# Side-chain swaps in a nanobody designed against steroid Delta-isomerase

A tryptophan on a beta strand marks the site studied here on a bacterial steroid Delta-isomerase. The site also takes in neighbouring nonpolar residues, a helix with polar and charged side chains, and a proline-rich loop. All structures and outcomes described here were computed, and none was measured.

Target sequence: MPDPVRMEAAVHEYVAAFADGSPERVAALFAEDATVEDPVGTPPHVGREAILVFYAESMKTGAKLTLEGPVRLTADHAVFPFSVHLHWEGSDKRVDVIDTFRFNENNQIIEMRAYFGPLNMHGFA

Starting nanobody: QVQLVESGGGLVQAGGSLRLSCAASGLTSEINSMAWFRRAPGKEREFVAAIFWDGGMTYYADSVKGRFTISRDHAKNTVSLQMNSLRPEDTAVYYCAANVDTRGSALFQIISPEYWGQGTRVTVSA

Predicted starting complex, target first:
């Protein structure tokens, strides 16, 4: 049974890892066989090695995350609203996202899903 | 080496339509995503539309939504852009872009495509 205090702490560590530009800190939150679907509707990245590559590439944008509200917690899920901020093509961009993390009994993320679509992307036009 | 070749540009009157195509060759792996960007005279290059090869998720800039449709042909490794209800402000060089080797996020693929074509000119007269 995952611990809700640790589930919430994982969300804050996720945000902090982006601030630090450390894909290794993000990957460390995941179980070895975890999946990342980002955004939902795209092929998932499977396994910690693939997840590390995914976040390493993503962090090359210089993206930083801002929590936009409280983390919602269930027995085994953390669900949180946040925004992605980056400077690209001479202007500031923002993407509004909701993530879900599902945790295993060892407080590791086993499934991450990111919810955003084209209407959530700002400054790209 | 991956190469992208655009076609279908030209001169068209406002309210008209054009269809752009881009063929990818020299691939070492399956396409992850392809996109169209454009550069109007005196302006920075801007995003137009993207499509992801698995699942077919599409993204559009606000300025073209409802008028442009991006589509893909798996067998020919080709992306197309159907441009309807064209306006003079759509006048630009249109560039094809692709992600083949990257494993980055959808956002990263839209923002920082790995490969670029030479561009095809679209001119929309009033």
């Amino acid at each position: 049974m995952p611990d809700p205090v640790r589930m919430e702490a994982a969300v804050h560590e996720y945000v902090a890892a982006f601030a630090d530009g450390s894909p290794e800190r993000v990957a460390a939150l995941f179980a070895e066989d975890a999946t990342v679907e980002d955004p939902v509707g795209t092929p998932p990245h499977v396994g910690r090695e693939a997840i590390l590559v995914f976040y390493a590439e993503s962090m090359k944008t210089g993206a930083k995350l801002t929590l936009e509200g409280p983390v919602r917690l269930t027995a085994d899920h953390a669900v949180f609203p946040f925004s992605v901020h980056l400077h690209w093509e001479g202007s500031d961009k923002r993407v509004d996202v909701i993530d879900t993390f599902r945790f295993n009994e060892n407080n590791q993320i086993i499934e991450m899903r990111a919810y955003f679509g084209p209407l959530n992307m700002h400054g790209f036009a | 080496q991956v190469q992208l070749v655009e076609s279908g540009g030209g001169l068209v009157q406002a309210g008209g339509s054009l269809r752009l195509s881009c063929a990818a060759s020299g691939l070492t792996s399956e396409i992850n995503s392809m996109a169209w960007f454009r550069r109007a005279p005196g302006k920075e290059r801007e995003f137009v539309a993207a499509i992801f090869w698995d699942g077919g998720m599409t993204y559009y800039a606000d300025s073209v939504k409802g008028r442009f449709t991006i589509s893909r042909d798996h067998a020919k490794n080709t992306v197309s852009l159907q441009m309807n209800s064209l306006r003079p402000e759509d006048t630009a060089v249109y560039y094809c872009a692709a992600n083949v080797d990257t494993r980055g996020s959808a956002l990263f693929q839209i923002i920082s495509p790995e490969y670029w074509g030479q561009g095809t000119r679209v001119t929309v007269s009033a």

Residues are numbered sequentially along each chain, not by an antibody convention. The starting design met the target mainly through its third binding loop, CDR3, with further contacts from CDR2 and the framework. Each variant was made from the best design so far, the current lead, and compared with it.

## 1. I111M

In CDR3, binder I111 lay against target L86, W88 and F124 and made a backbone hydrogen bond to W88. With methionine, the design ranked about the same, and the swap was not kept. The pose shifted and M111 retained only target F124, a loss perhaps offset by a new contact between binder L107 and target M121.

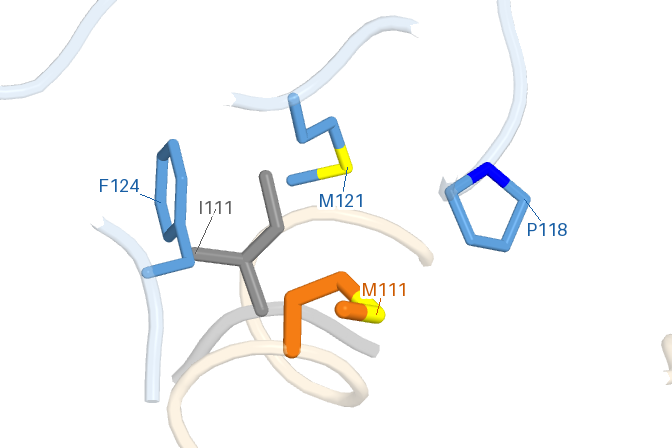
I111M near target P118, M121 and F124 (blue), with the old side chain (gray) overlaid on the pose of the new one (orange). In every panel, a dashed line is a polar contact in that particular model; some don't hold up in repeat predictions, and the text doesn't count them.

## 2. P113M

Binder P113, also in CDR3, had no consistent contact with the target. The methionine variant ranked worse. It could not be placed reliably on the target, so contacts do not explain the result, although proline's rigid ring may help shape the loop.

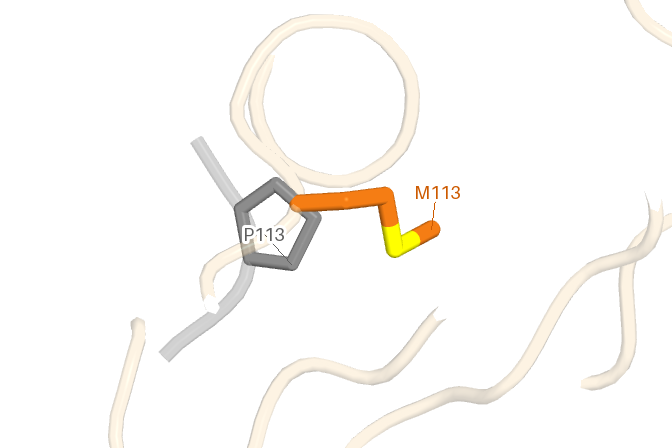
P113M, with no target residue near enough to be drawn.

## 3. S105D and F108L

In CDR3, binder S105 touched target F54 and hydrogen-bonded to S58, while binder F108 covered target E57, K60 and T61. Together, the swaps were predicted to weaken binding. No dependable pose emerged. Aspartate may be unwelcome near the target's acidic D38 and E57, but neither swap was tested alone.

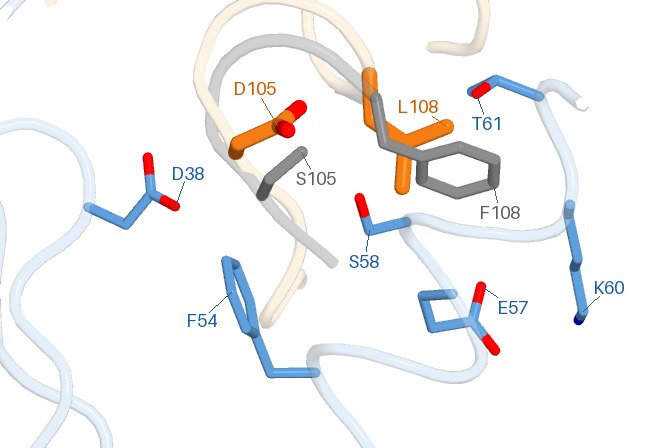
S105D and F108L with target D38, F54, E57, S58, K60 and T61.

## 4. G55Y

Binder G55 in CDR2 only grazed target G41. Predicted affinity decreased with tyrosine. The binding geometry became uncertain, possibly because a large ring is hard to accommodate beside the target's proline-rich loop.

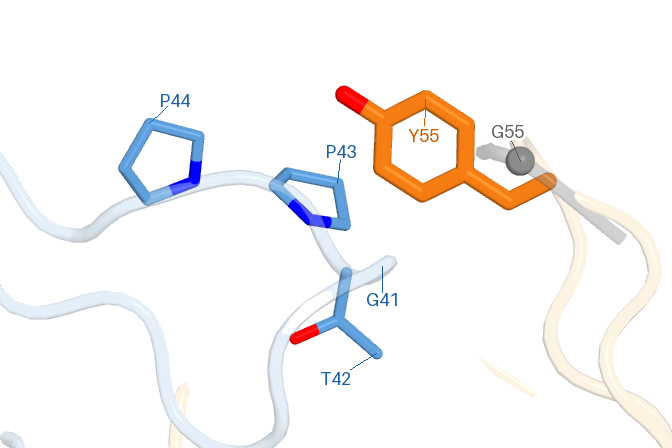
G55Y beside target G41, T42, P43 and P44.

## 5. I111F

Phenylalanine replaced binder I111, which sat among target L86, W88 and F124. This variant underperformed in silico. Its placement was too uncertain to assign contacts, but a rigid aromatic ring may fit this patch less well than branched isoleucine.

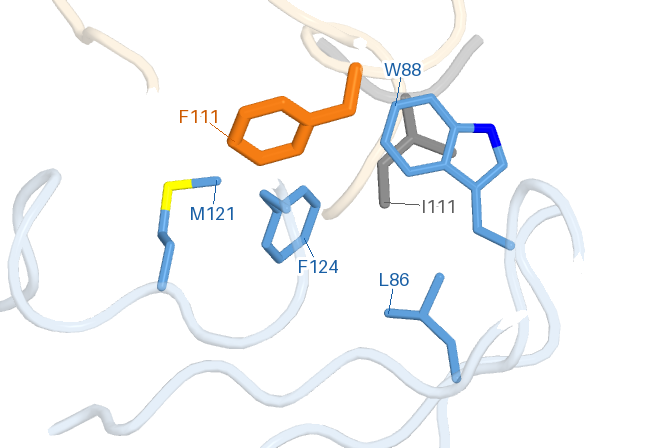
I111F superimposed on the earlier pose, with target L86, W88, M121 and F124.

## 6. D54F

Binder D54 in CDR2 rested against target P43. The phenylalanine variant ranked better and became the current lead. The new ring met the same proline, and binder I111 gained contact with target T61. Proline's nonpolar ring probably suits an aromatic partner better than a carboxylate, which is costly to remove from water.

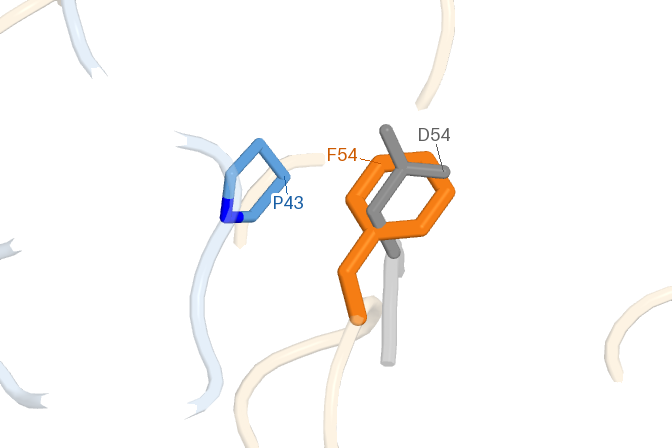
D54F next to target P43.

## 7. T102L

In CDR3, binder T102 made only marginal contact with target E57. The modelled interaction got weaker with leucine. L102 reached target P43 and H45, and binder I111 regained its backbone hydrogen bond to target W88, so the contacts leave the decline unexplained.

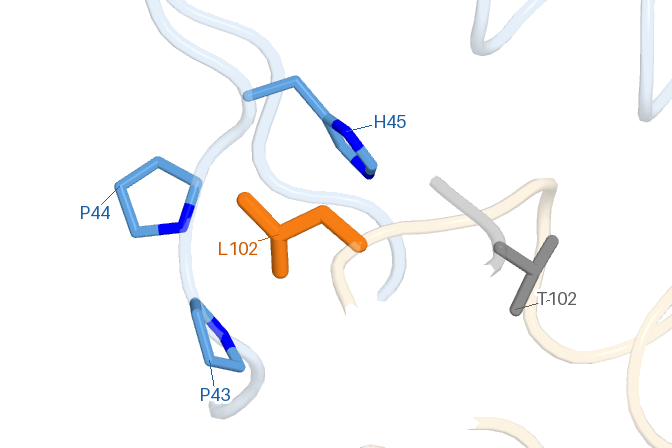
T102L with target P43, P44 and H45, the old binder overlaid on the new pose.

## 8. I111M

This swap recurred in the lead carrying D54F, where binder I111 touched target T61, L86 and W88. Here it ranked worse. The pose shifted, M111 moved to target M121 and F124, and binder L107 lost target L86 and F124. Methionine left W88 in both backgrounds, suggesting that its flexible chain holds CDR3 in place less well than isoleucine.

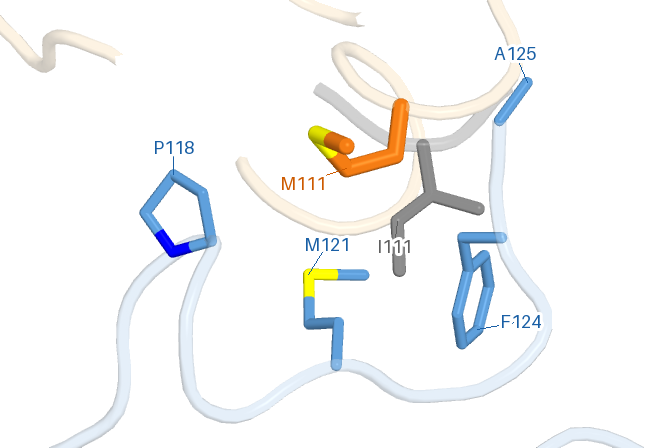
I111M with target P118, M121, F124 and A125, the old binder overlaid on the new pose.

## 9. T102R and A106V

In CDR3, binder T102 skimmed target E57, and binder A106 lightly touched target P39 and F116. Predicted affinity increased greatly, and both swaps were carried forward. R102 remained at the fringe of E57, whereas V106 settled against target P39, F116 and M121, and binder I110 lost M121. Valine plausibly filled a nonpolar gap, although this variant could not apportion the gain.

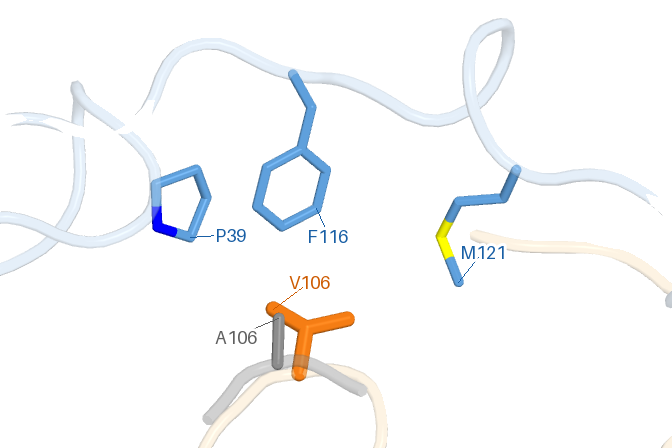
A106V with target P39, F116 and M121.

## 10. G55D and F108A

Binder G55 bordered target G41, and binder F108 lay across target E57, K60 and T61. The double variant outperformed the current lead in silico and replaced it. D55 contacted target T42, while A108 scarcely reached the helix. Binder R102 formed a salt bridge with target E57, though close to the like-charged K60, and binder R103 and G104 lost backbone hydrogen bonds to E57. Removing the ring may have made room for the arginine, but neither swap was isolated.

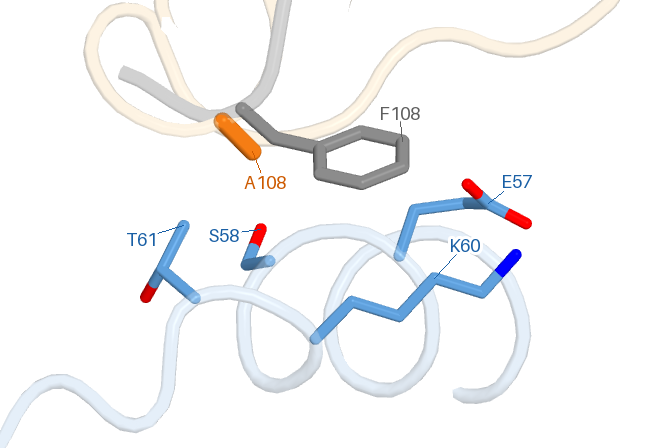
F108A with target E57, S58, K60 and T61.

## 11. M57V

Binder M57 in CDR2 leaned on target P118. Valine was predicted to strengthen binding and was kept. It preserved that contact, while binder Y59 gained target G117 and binder S63 hydrogen-bonded to the backbone of target A125. Binder F37 and F47 lost target W88, and binder D55 lost target T42. The shorter side chain may have let the nanobody settle toward the target's C-terminus.

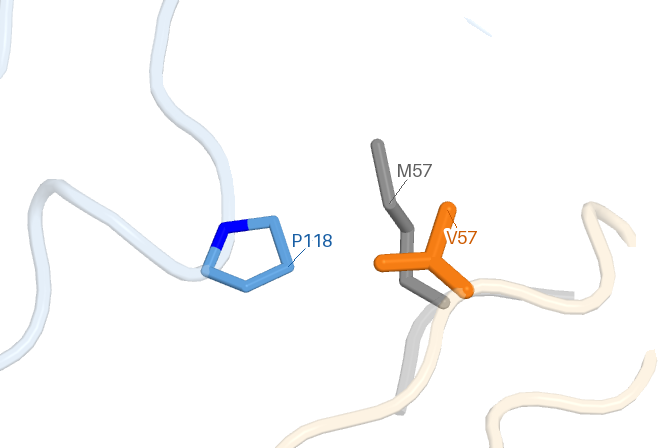
M57V next to target P118.

## 12. Y59R and R103S

Binder Y59 in CDR2 covered target G117, P118 and M121, and binder R103 in CDR3 touched and hydrogen-bonded to target H45 and the P43 backbone. The variant ranked far worse. R59 kept P118 and M121, but S103 made only glancing contacts, and binder D62 and S63 lost their backbone pairing with the target's C-terminus. The missing hydrogen bonds probably contributed, though either swap could be responsible.

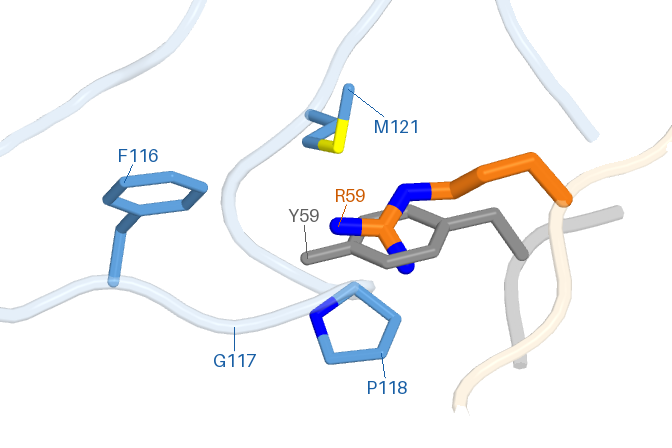
Y59R with target F116, G117, P118 and M121.

## 13. G104F

In CDR3, binder G104 brushed target F54, E57 and S58. With phenylalanine, the modelled interaction got much weaker. The ring lay against target E57, and binder R102 lost its salt bridge there, suggesting that the added bulk displaced a useful charge pair.

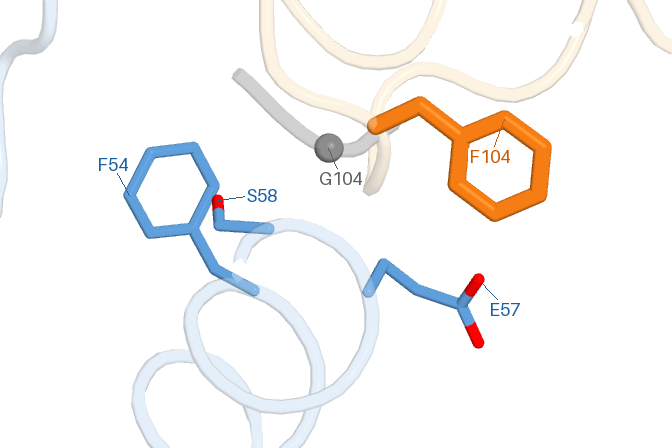
G104F with target F54, E57 and S58.

## 14. S105K

Binder S105 made a backbone hydrogen bond to target S58. Predicted affinity decreased sharply with lysine. K105 kept that bond, contacted target F54 and Y55, hydrogen-bonded to Y14 and formed a salt bridge with D38. However, binder R102 lost its salt bridge and binder S63 its backbone pairing. Those losses, and the cost of burying a long charged side chain, may have outweighed the gains.

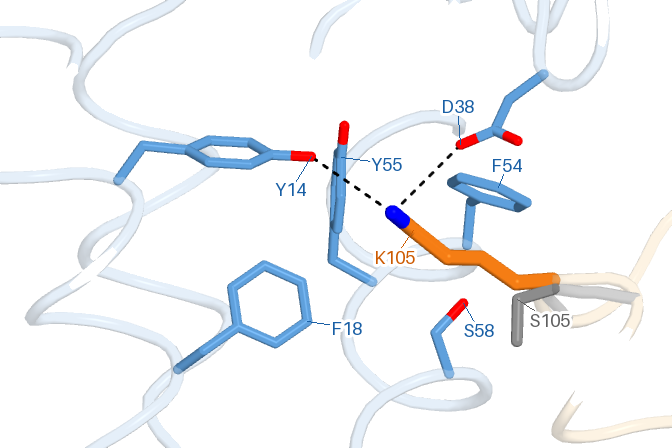
S105K with target Y14, F18, D38, F54, Y55 and S58.

## 15. R103P and I111L

Binder R103 engaged target P43 and H45, and binder I111 touched target T61, L86, W88 and F124. The pair underperformed in silico by a wide margin. P103 moved to target V53 and E57 without arginine's hydrogen bonds, and L111 lost F124. Proline may also have distorted the loop, but the two effects could not be separated.

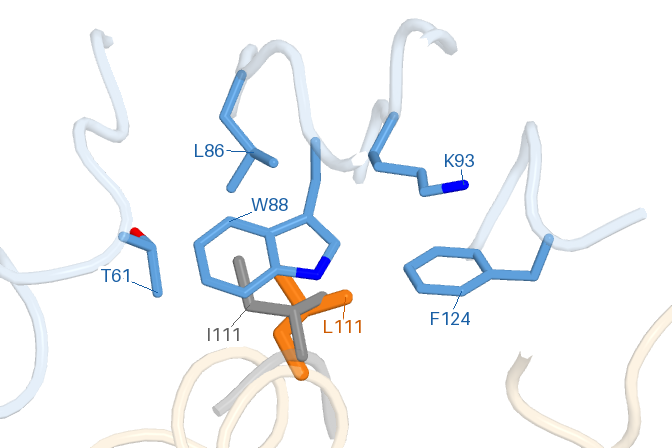
I111L with target T61, L86, W88, K93 and F124.

## 16. S105L

Leucine replaced binder S105, the backbone hydrogen-bond partner of target S58. The swap was predicted to weaken binding substantially. L105 kept the bond and pressed against target F54 and S58, but binder Y59 lost target G117 and binder R103 no longer rested on target P43. Taken with the lysine result, this suggests that bulk here disturbs the wider interface regardless of charge.

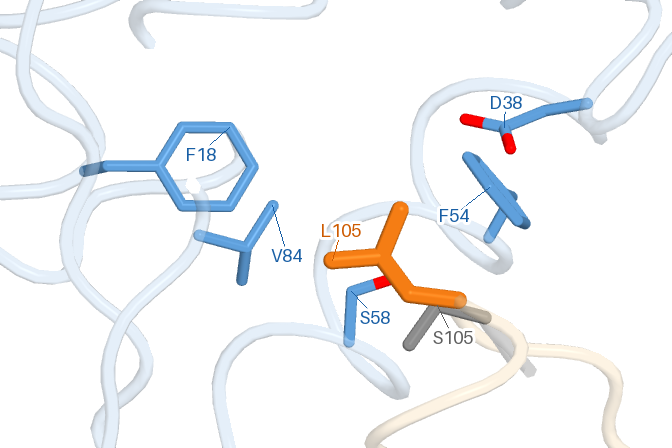
S105L with target F18, D38, F54, S58 and V84.

## 17. V106A

Binder V106 sat against target P39 and F116. Restoring alanine made the design rank worse. A106 kept F116 but lost P39, which supports the inference that valine's extra methyl groups contributed to the gain in variant 9.

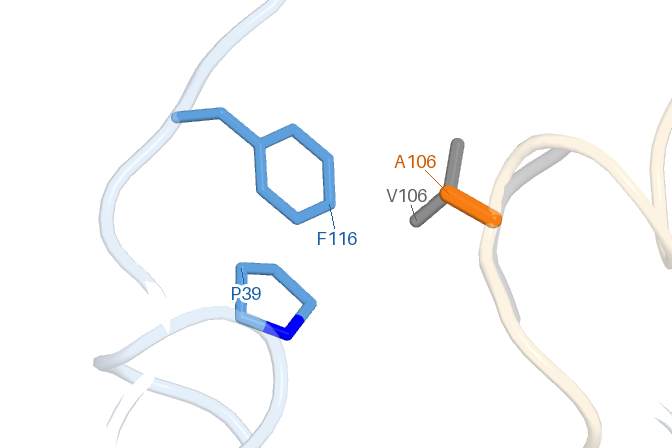
V106A with target P39 and F116.

## The final design

Variant 11 was the best overall and ranked far better than the start, with a confidently predicted interface. It carried D54F, G55D, M57V, T102R, A106V and F108A.

Final sequence: QVQLVESGGGLVQAGGSLRLSCAASGLTSEINSMAWFRRAPGKEREFVAAIFWFDGVTYYADSVKGRFTISRDHAKNTVSLQMNSLRPEDTAVYYCAANVDRRGSVLAQIISPEYWGQGTRVTVSA

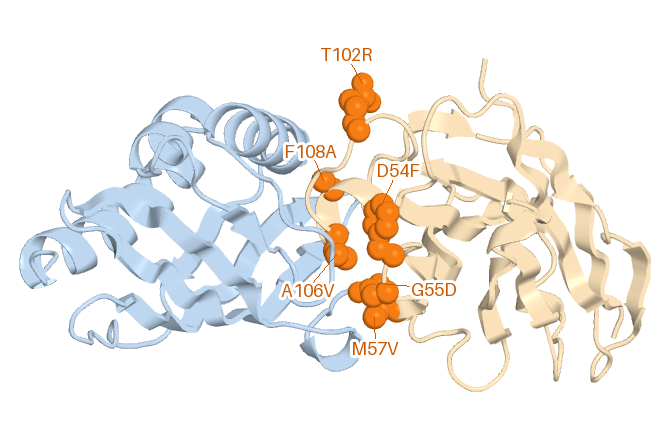
The final complex, with the target pale blue, the binder pale orange and side chains that differ from the start as orange spheres.

## What this target wants from a binder

The predictions favor branched nonpolar side chains in CDR3: binder V106 against target P39 and F116, with binder L107, I110 and I111 covering target L86, W88, M121 and F124. In CDR2, they favor an aromatic ring at position 54 against target P43, and compact V57 alongside Y59 at target P118.

Polar contacts surround this core in the preferred model. Binder R102 pairs with target E57, binder R103 hydrogen-bonds to target P43 and H45, and framework D62 and S63 meet the target's C-terminal backbone. Binder D55 and A108 are supported only as a pair.

The predictions disfavor bulk at binder positions 104 and 105, tyrosine at 55, leucine at 102 and methionine at 113, and no tested replacement improved on I111. New contacts were no guarantee of higher predicted affinity, so each swap is best judged by its effect on the whole interface.